Reading substitutions in a minibinder against Riesia dihydrofolate reductase

The target is dihydrofolate reductase from Riesia, in a sequence that may be only one domain of the protein: MKKISLIAAISKFNFVIGYENDIPWKLPDDLSWFKKKTIKKPIIVGRTTHECIGTLPDRLNIIMTNKRSEKIFEEEKIWVTSREEALLSISEDIKEIMVIGGEKIYKLFFPIADRLYITYVDYFGLGDVFFPFISKNRWRCSYIGDAIRSDHRNSHSYIHKIFDRKEKYL
The starting binder is a minibinder of 79 residues: QVDSVEFTNAEDFADLLKRNIEQVEASDEDNDDLAKALEEMLERVKDSGGKFTLSDFLDLVSSNPDLADYFEEFAEFRA

Predicted complex (target, then binder):
Amino acid sequence: MKKISLIAAISKFNFVIGYENDIPWKLPDDLSWFKKKTIKKPIIVGRTTHECIGTLPDRLNIIMTNKRSEKIFEEEKIWVTSREEALLSISEDIKEIMVIGGEKIYKLFFPIADRLYITYVDYFGLGDVFFPFISKNRWRCSYIGDAIRSDHRNSHSYIHKIFDRKEKYL
Amino acid sequence: QVDSVEFTNAEDFADLLKRNIEQVEASDEDNDDLAKALEEMLERVKDSGGKFTLSDFLDLVSSNPDLADYFEEFAEFRA
């Protein structure tokens, strides 16, 4: 069975992922974690996020949209209109699928997710888009990275954690 | 000192809590106890007269298991 995973950087206090159409921190060193976890895996991304970051190379980009107004036939890009269509577009030999956001896409896939790759950011400020609450009643922490301090390049301290869902098939 | 640290001001912190409550209430999960606990924290902030501290926050979190779960990652930042 394919593993459905979400990957996100979220604030520790209130799980912010964005503010005023931007990310309220700059963590270039966290991009290596993101690349390592997503490379050579299908990614599921919302249309708005895709427009901001473009097509990520070396990965099948599955782009969620409400409207099928254009067909774009590219080898690394597929447009879909539902979660079910996204999952059906993925080859049966694929072992893990990476959901990379934004907020609506995280919320759509969170109920069926098996694993969460989380960067917890020491950001305490305003936000207007949020990641779902990760309850320890339903999610087990399977990995805790070293705490990483802010520096001249990375605006905030952060830590990586991985969570696995406790009881997916009740 | 932890007791002298404020989150911003009480109005800004109350606004942050309101957004947390909205997210919890919009969840597909049954989070009624958590939503009630967050609402009680919000009322404590509003009643504080602008003097709600990090120490006050940590005391509330430690006294309620739903808040402890919800704020676990933030509360672990302790000195």
Every structure here is a computed model, and every verdict on binding is a prediction drawn from how that modelled interface scores, not a measurement.

Q: Phe74 lies in the binder's helix 5, where it packs against the target's Lys12, Phe13 and Phe124. The first design changes Phe74 to Leu. Could this substitution cost the binder some of its grip on the target?

A: Yes, the predicted grip loosens, and the starting binder stays as the baseline. The model no longer gives a clear placement for the binder, so there are no new contacts to read at Leu74. Leucine is still greasy but has no aromatic ring, so the ring itself probably matters beside Phe13 and Phe124.

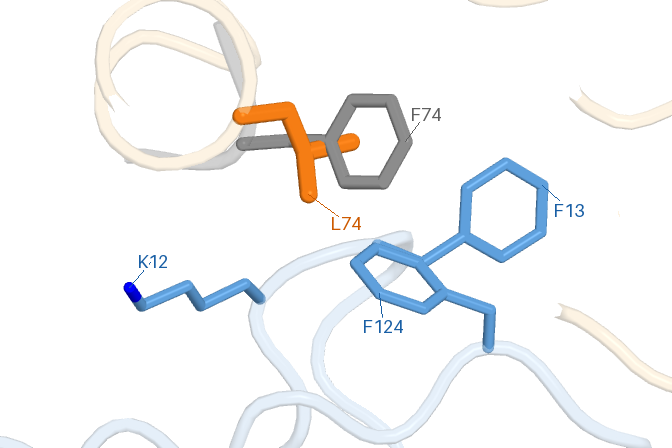
Phe74 to Leu, with the old side chain in gray, the new one in orange and the target's Lys12, Phe13 and Phe124 in blue. Dashes in these pictures mark polar contacts in a single prediction; the description keeps to bonds found in a majority of the models.

Q: Arg19 is in the binder's helix 2 and makes only light contact with the target's Gly127, Asp128 and Phe130. The next design changes Arg19 to Leu. Is this variant predicted to strengthen or weaken binding to the target?

A: It is predicted to strengthen it, and Leu19 is carried forward in a new baseline. The new side chain also touches the target lightly, now at Leu126, Gly127 and Phe130. A likely reason is that an uncharged, greasy side chain is better company for Leu126 and Phe130 than a charged arginine.

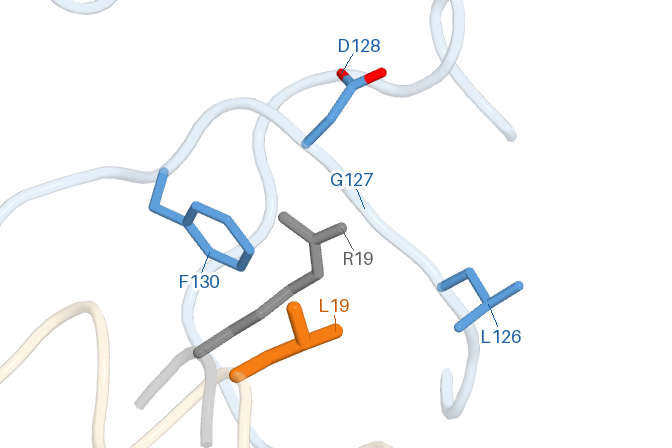
Arg19 to Leu, shown with the target's Leu126, Gly127, Asp128 and Phe130.

Q: Back in helix 5, Phe74 of the binder still packs on the target's Lys12, Phe13 and Phe124. This design changes Phe74 to Asn. Does the substitution reduce the binder's affinity for the target?

A: Yes, predicted affinity seems to fall, and by a large margin. The baseline keeps Phe74. Once more the model offers no dependable placement, so nothing can be said about what Asn74 touches. Asparagine is smaller and polar as well as lacking a ring, which plausibly makes it a poor partner for two target phenylalanines.

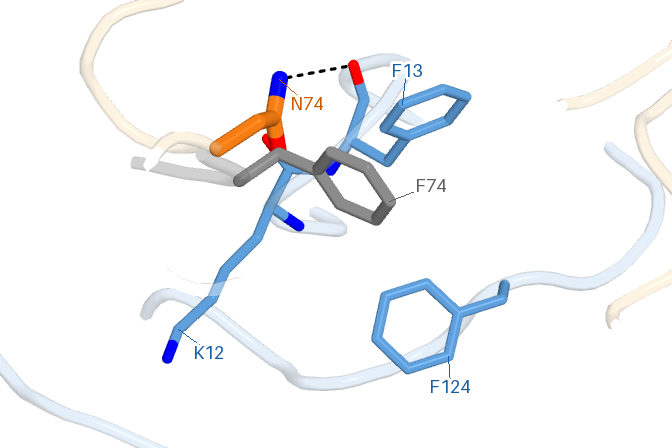
Phe74 to Asn, shown with the target's Lys12, Phe13 and Phe124.

Q: Leu19 in the binder's helix 2 rests lightly on the target's Leu126, Gly127 and Phe130. Here Leu19 is cut back to Ala. Could this cost the binder some of its grip on the target?

A: Yes, the modelled grip loosens, and Leu19 stays in the baseline. Ala19 has no steady contact with the target. Away from the substitution, the salt bridge between the binder's Glu73 and the target's Lys136 also disappears. Alanine is probably too short to cover the greasy surface that leucine reaches, though the loss at Glu73 may contribute.

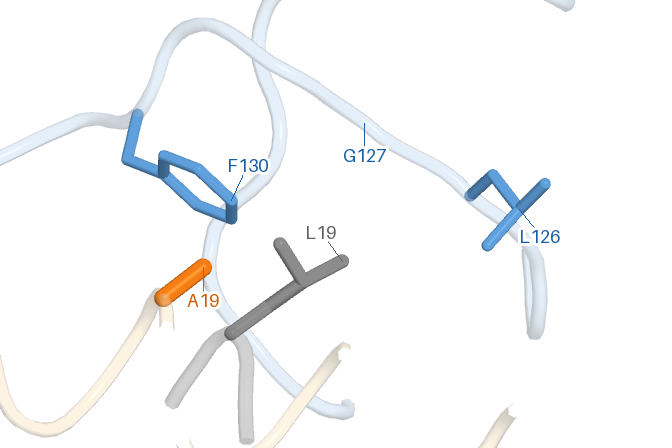
Leu19 to Ala, shown with the target's Leu126, Gly127 and Phe130.

Q: One turn earlier in helix 2, the binder's Leu16 packs on the target's Phe13, Phe124, Gly125 and Leu126. This design changes Leu16 to Gln. Is the variant predicted to strengthen or weaken binding to the target?

A: It is predicted to strengthen it, and Gln16 joins Leu19 in the new baseline. Gln16 hydrogen-bonds to Asn14 and to the backbone of Gly127, and still packs on Leu126. The whole binder also shifts. Asn20 now hydrogen-bonds to Asn14, Gln23 to the backbone of Phe131, and Glu29 packs on Arg138. In exchange, Phe13 of the binder no longer packs on Phe124, Glu72 leaves Lys136, and Glu73 loses its salt bridge with Lys136. Glutamine's ability to hydrogen-bond probably helps, but the shift makes its own share hard to separate.

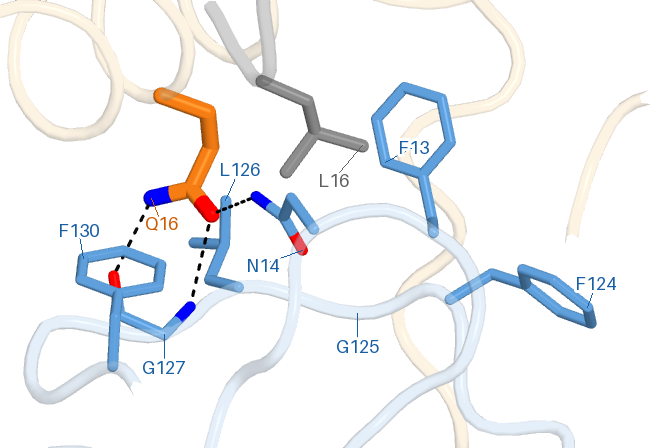
Leu16 to Gln, shown with the target's Phe13, Asn14, Phe124, Gly125, Leu126, Gly127 and Phe130.

Q: Val2, in the binder's helix 1, makes a light contact with the target's Phe124. This design changes Val2 to Asn. Does it reduce the binder's affinity for the target?

A: No, predicted affinity seems steady, and the baseline keeps Val2. Asn2 has no steady contact with the target. Elsewhere, Glu72 packs on Lys136, Glu73 forms a salt bridge with Lys136, and the binder's Phe77 packs on Asp122. None of this shows up as a predicted gain. Val2 had little contact to lose, which may be why the change matters so little.

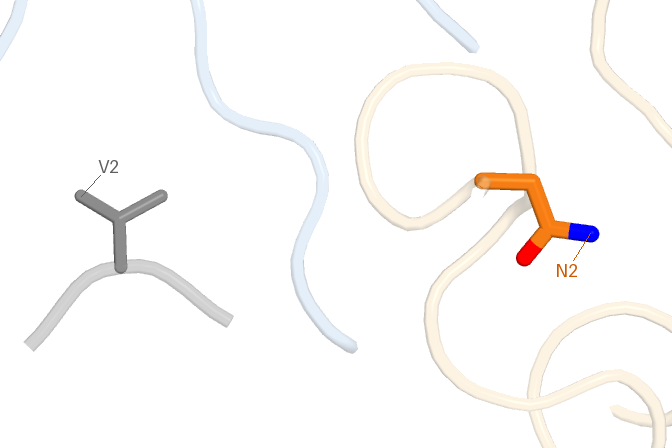
Val2 to Asn, with the old binder laid onto the new pose and no target residue close enough to be drawn.

Q: Glu73 in the binder's helix 5 packs on the target's Lys12, Tyr120 and Lys161, and forms a salt bridge with Lys161. This design changes Glu73 to Arg, reversing the charge. Could it cost the binder some of its grip on the target?

A: Yes, the predicted grip loosens greatly, and Glu73 stays. The model finds no convincing placement for this variant. The likely trouble is charge: arginine is positive, like Lys12 and Lys161, so an attraction would turn into a repulsion.

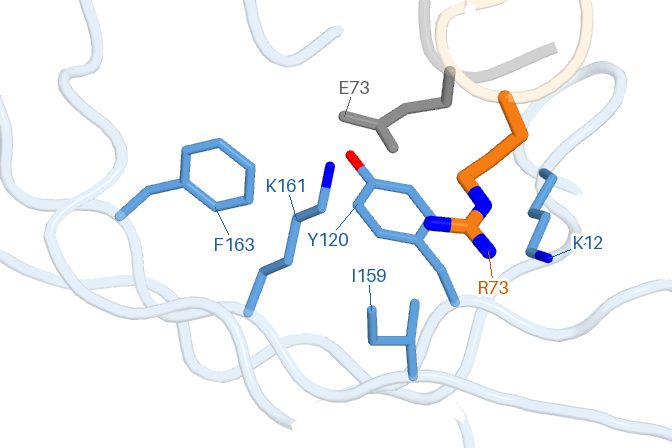
Glu73 to Arg, shown with the target's Lys12, Tyr120, Ile159, Lys161 and Phe163.

Q: Phe57 sits in the binder's helix 4 and packs on the target's Phe13. This design changes Phe57 to Trp, swapping one aromatic side chain for a larger one. Is the variant predicted to strengthen or weaken binding to the target?

A: It is predicted to weaken it, and severely, so the baseline keeps Phe57. No reliable arrangement of the two proteins comes out of the model. Tryptophan is also aromatic, so losing a ring cannot be the cause. Its extra bulk might be, but the contacts don't settle it.

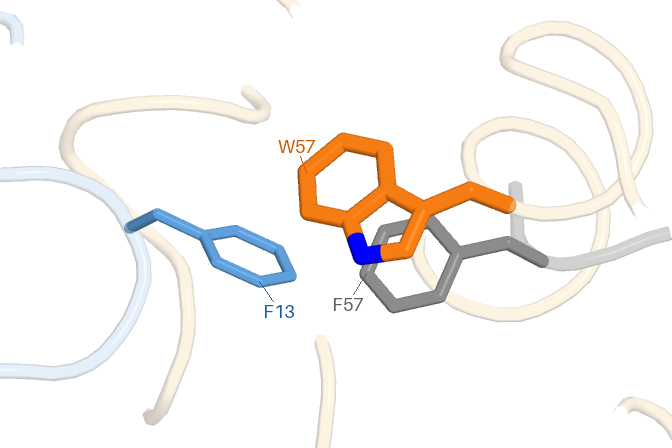
Phe57 to Trp, shown with the target's Phe13.

Q: Tyr70, in the binder's helix 5, packs on the target's Phe15 and Phe133. This design changes Tyr70 to Phe, which removes a hydroxyl group and keeps the ring. Does the substitution reduce the binder's affinity for the target?

A: No, affinity seems steady in the prediction, and Tyr70 stays in the baseline. Phe70 packs on Asn14 and Phe133, no longer on Phe15. Elsewhere, Leu19 gains packing on Asp128 and Glu29 on the target's Phe110. The retained ring is probably what matters here, with the hydroxyl adding little.

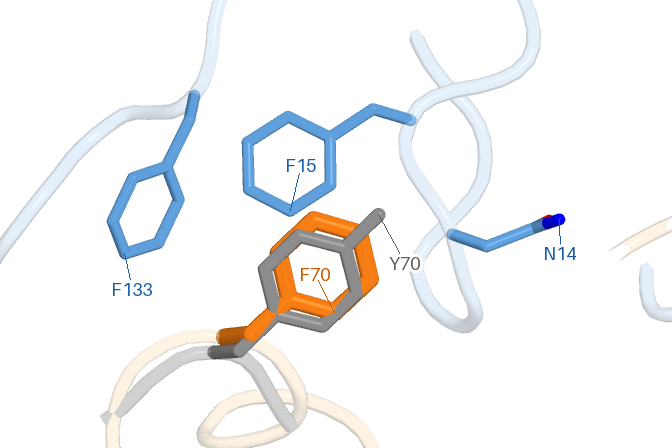
Tyr70 to Phe, shown with the target's Asn14, Phe15 and Phe133.

Q: Asn20 in the binder's helix 2 packs on the target's Asn14 and hydrogen-bonds to it. This design changes Asn20 to Lys. Could it cost the binder some of its grip on the target?

A: Yes, the expected grip loosens greatly, and Asn20 stays. The variant has no trustworthy modelled placement, so its contacts can't be read. Lysine is longer than asparagine and carries a charge, and either difference could upset the close pairing with Asn14.

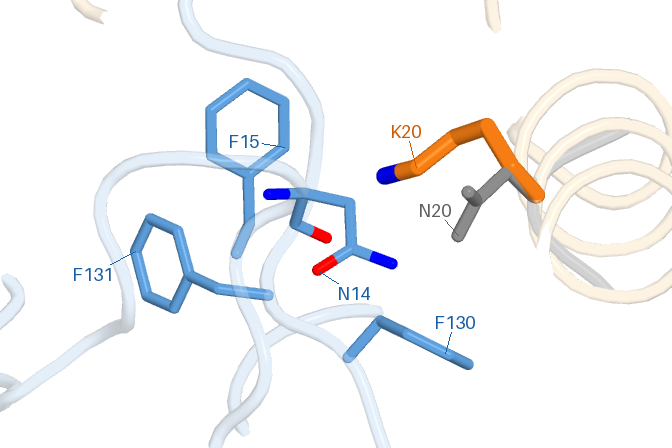
Asn20 to Lys, with the variant laid onto the earlier design's pose beside the target's Asn14, Phe15, Phe130 and Phe131.

Q: The binder's Tyr70 packs on the target's Phe15 and Phe133. This time Tyr70 becomes Asp, which is small, negatively charged and without a ring. Is the variant predicted to strengthen or weaken binding to the target?

A: It is predicted to weaken it by a wide margin, and the baseline is unchanged. The model gives no firm placement. Set beside the harmless change to phenylalanine, this suggests that the site needs an aromatic side chain and that a charged one suits the two target phenylalanines badly.

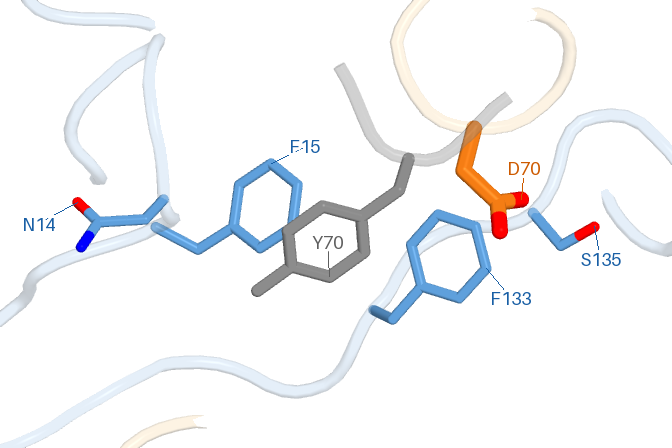
Tyr70 to Asp, with the variant laid onto the earlier design's pose beside the target's Asn14, Phe15, Phe133 and Ser135.

Q: Leu19, in the binder's helix 2, packs on the target's Phe130 in the current baseline. This design changes Leu19 to Glu. Does it reduce the binder's affinity for the target?

A: Yes, predicted affinity seems to drop sharply, and Leu19 stays. The model can't place this variant with any confidence. Glutamate gives up greasy contact with Phe130 and brings a negative charge near the target's Asp128, also negative. Both probably count against it.

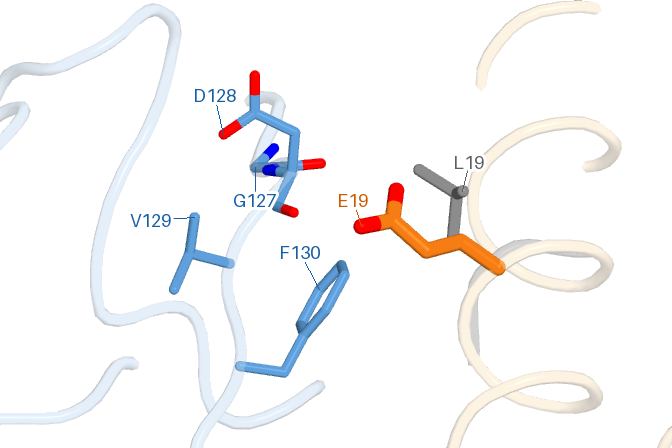
Leu19 to Glu, with the variant laid onto the earlier design's pose beside the target's Gly127, Asp128, Val129 and Phe130.

Q: Gln23, further along the binder's helix 2, packs on the target's Phe130 and hydrogen-bonds to Lys107 and to the backbone of Phe131. This design changes Gln23 to Lys. Could it cost the binder some of its grip on the target?

A: Yes, the grip is predicted to loosen greatly, and the baseline keeps Gln23. Lys23 still packs on Phe130, but both hydrogen bonds are gone. Asn20 also loses its hydrogen bond to Asn14, and Glu29 its packing on Arg138. Glu72 gains packing on Lys136 and Glu73 a salt bridge with it, yet these don't rescue the design. A positive lysine is probably unwelcome next to the target's Lys107.

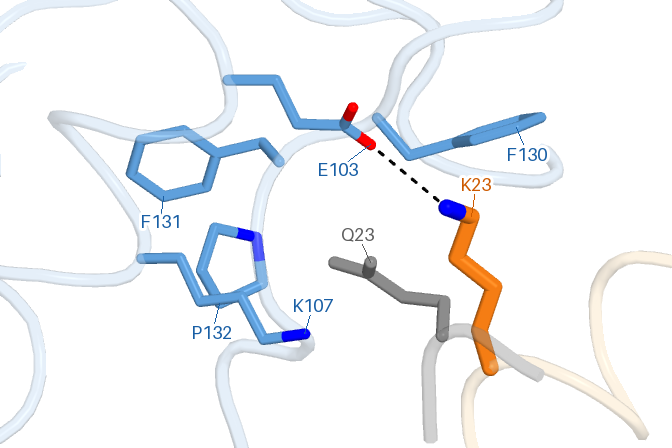
Gln23 to Lys, shown with the target's Glu103, Lys107, Phe130, Phe131 and Pro132.

Q: Ala75 is in the binder's helix 5 but has no steady contact with the target. This design changes Ala75 to Leu. Is the variant predicted to strengthen or weaken binding to the target?

A: It is predicted to strengthen it, and Leu75 joins Leu19 and Gln16 in the new baseline. Leu75 itself has no steady contact with the target either. Its neighbours do change: Glu72 packs on Lys136, and Glu73 forms a salt bridge with Lys136. Those contacts may help, but they also appeared in designs that did not improve, so the gain is not really explained.

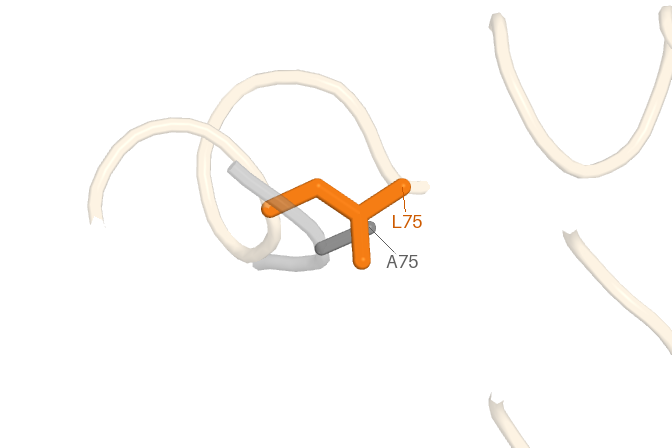
Ala75 to Leu, with no target residue close enough to be drawn.

Q: With Leu75 in place, the binder's Phe74 packs on the target's Phe13 and Phe124. Phe74 to Asn is tried again on this new baseline. Does the substitution reduce the binder's affinity for the target?

A: Yes, predicted affinity again seems to fall a long way, and Phe74 stays. This time Asn74 has contacts to read: it hydrogen-bonds to the backbone of Lys12 and Phe13 and packs on Phe13. Contact with Phe124 is lost, as is the salt bridge between Glu73 and Lys136. The new hydrogen bonds apparently don't make up for the missing aromatic ring.

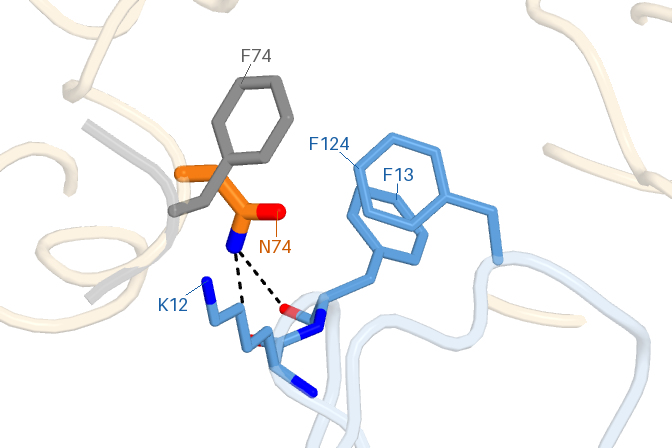
Phe74 to Asn on the newer baseline, shown with the target's Lys12, Phe13 and Phe124.

Q: Val24, in the binder's helix 2, has no steady contact with the target. This design changes Val24 to Asn. Could it cost the binder some of its grip on the target?

A: Yes, the modelled grip loosens greatly, and Val24 stays. Asn24 only grazes Lys107, Phe130, Phe131 and Pro132. Around it, Gln16 swaps its side-chain hydrogen bond to Asn14 for one made by its own backbone, Gln23 loses its bond to the backbone of Phe131, and Glu29 no longer packs on Arg138. Leu19 gains packing on Asp128, and Asn20 a hydrogen bond to the backbone of Asn14. The disturbed neighbours may matter more than residue 24's own contacts, but so large a drop isn't fully explained.

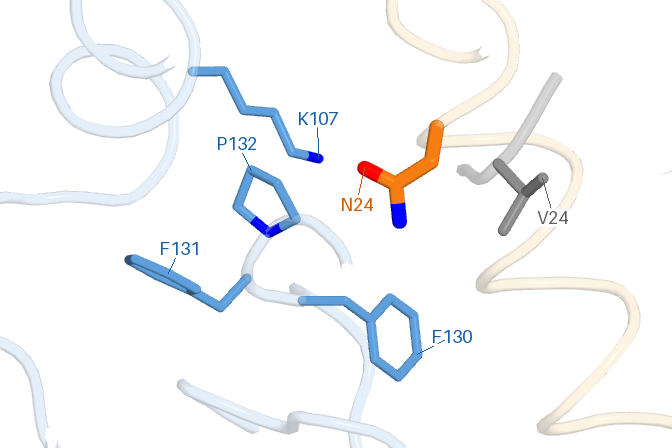
Val24 to Asn, shown with the target's Lys107, Phe130, Phe131 and Pro132.

Q: The binder's Phe74 still packs on the target's Phe13 and Phe124. This design changes Phe74 to Lys. Is the variant predicted to strengthen or weaken binding to the target?

A: It is predicted to weaken it greatly, and the baseline keeps Phe74. The model yields no clear placement. Lysine has no ring to offer the two phenylalanines, and its positive charge would probably sit poorly near the target's Lys12.

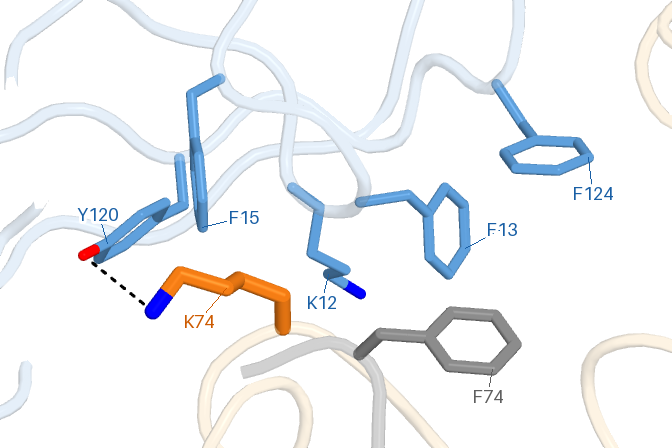
Phe74 to Lys, shown with the target's Lys12, Phe13, Phe15, Tyr120 and Phe124.

The overall best design carries Arg19 to Leu, Leu16 to Gln and Ala75 to Leu, and is predicted to bind far better than the starting binder: QVDSVEFTNAEDFADQLKLNIEQVEASDEDNDDLAKALEEMLERVKDSGGKFTLSDFLDLVSSNPDLADYFEEFLEFRA

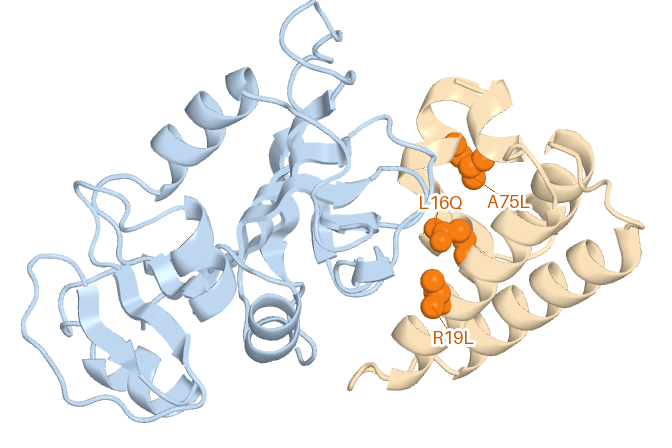
The whole final complex, with the target in pale blue, the binder in pale orange and the side chains that differ from the start as orange spheres.

What does this target want from a binder? The predictions favor aromatic side chains from helix 5 against its phenylalanines. Position 74 should stay phenylalanine, since leucine, asparagine and lysine all do worse there. Position 70 accepts tyrosine or phenylalanine but not aspartate. Phe57 also meets Phe13, and tryptophan is not tolerated in its place.

In helix 2, position 19 favors a greasy side chain of leucine's size over arginine, alanine or glutamate. Polar, uncharged residues suit its neighbours: Gln16, Asn20 and Gln23 all hydrogen-bond to the target, and lysine fails at both 20 and 23. The case for Gln16 is less clean, because the binder shifted when it came in.

The target's lysines call for negative charge. Glu73 faces Lys12, Lys136 and Lys161, and arginine there is predicted to be very costly. Glu29 and Glu76 form salt bridges with Arg138 and Lys161, but no substitution tested them.

Residues away from the interface still count. Leu75 helps and Asn24 hurts, neither for a reason the contacts make plain, while position 2 seems indifferent. What to avoid, then, is added positive charge near the lysines, and polar or charged replacements for the side chains that cover the phenylalanines.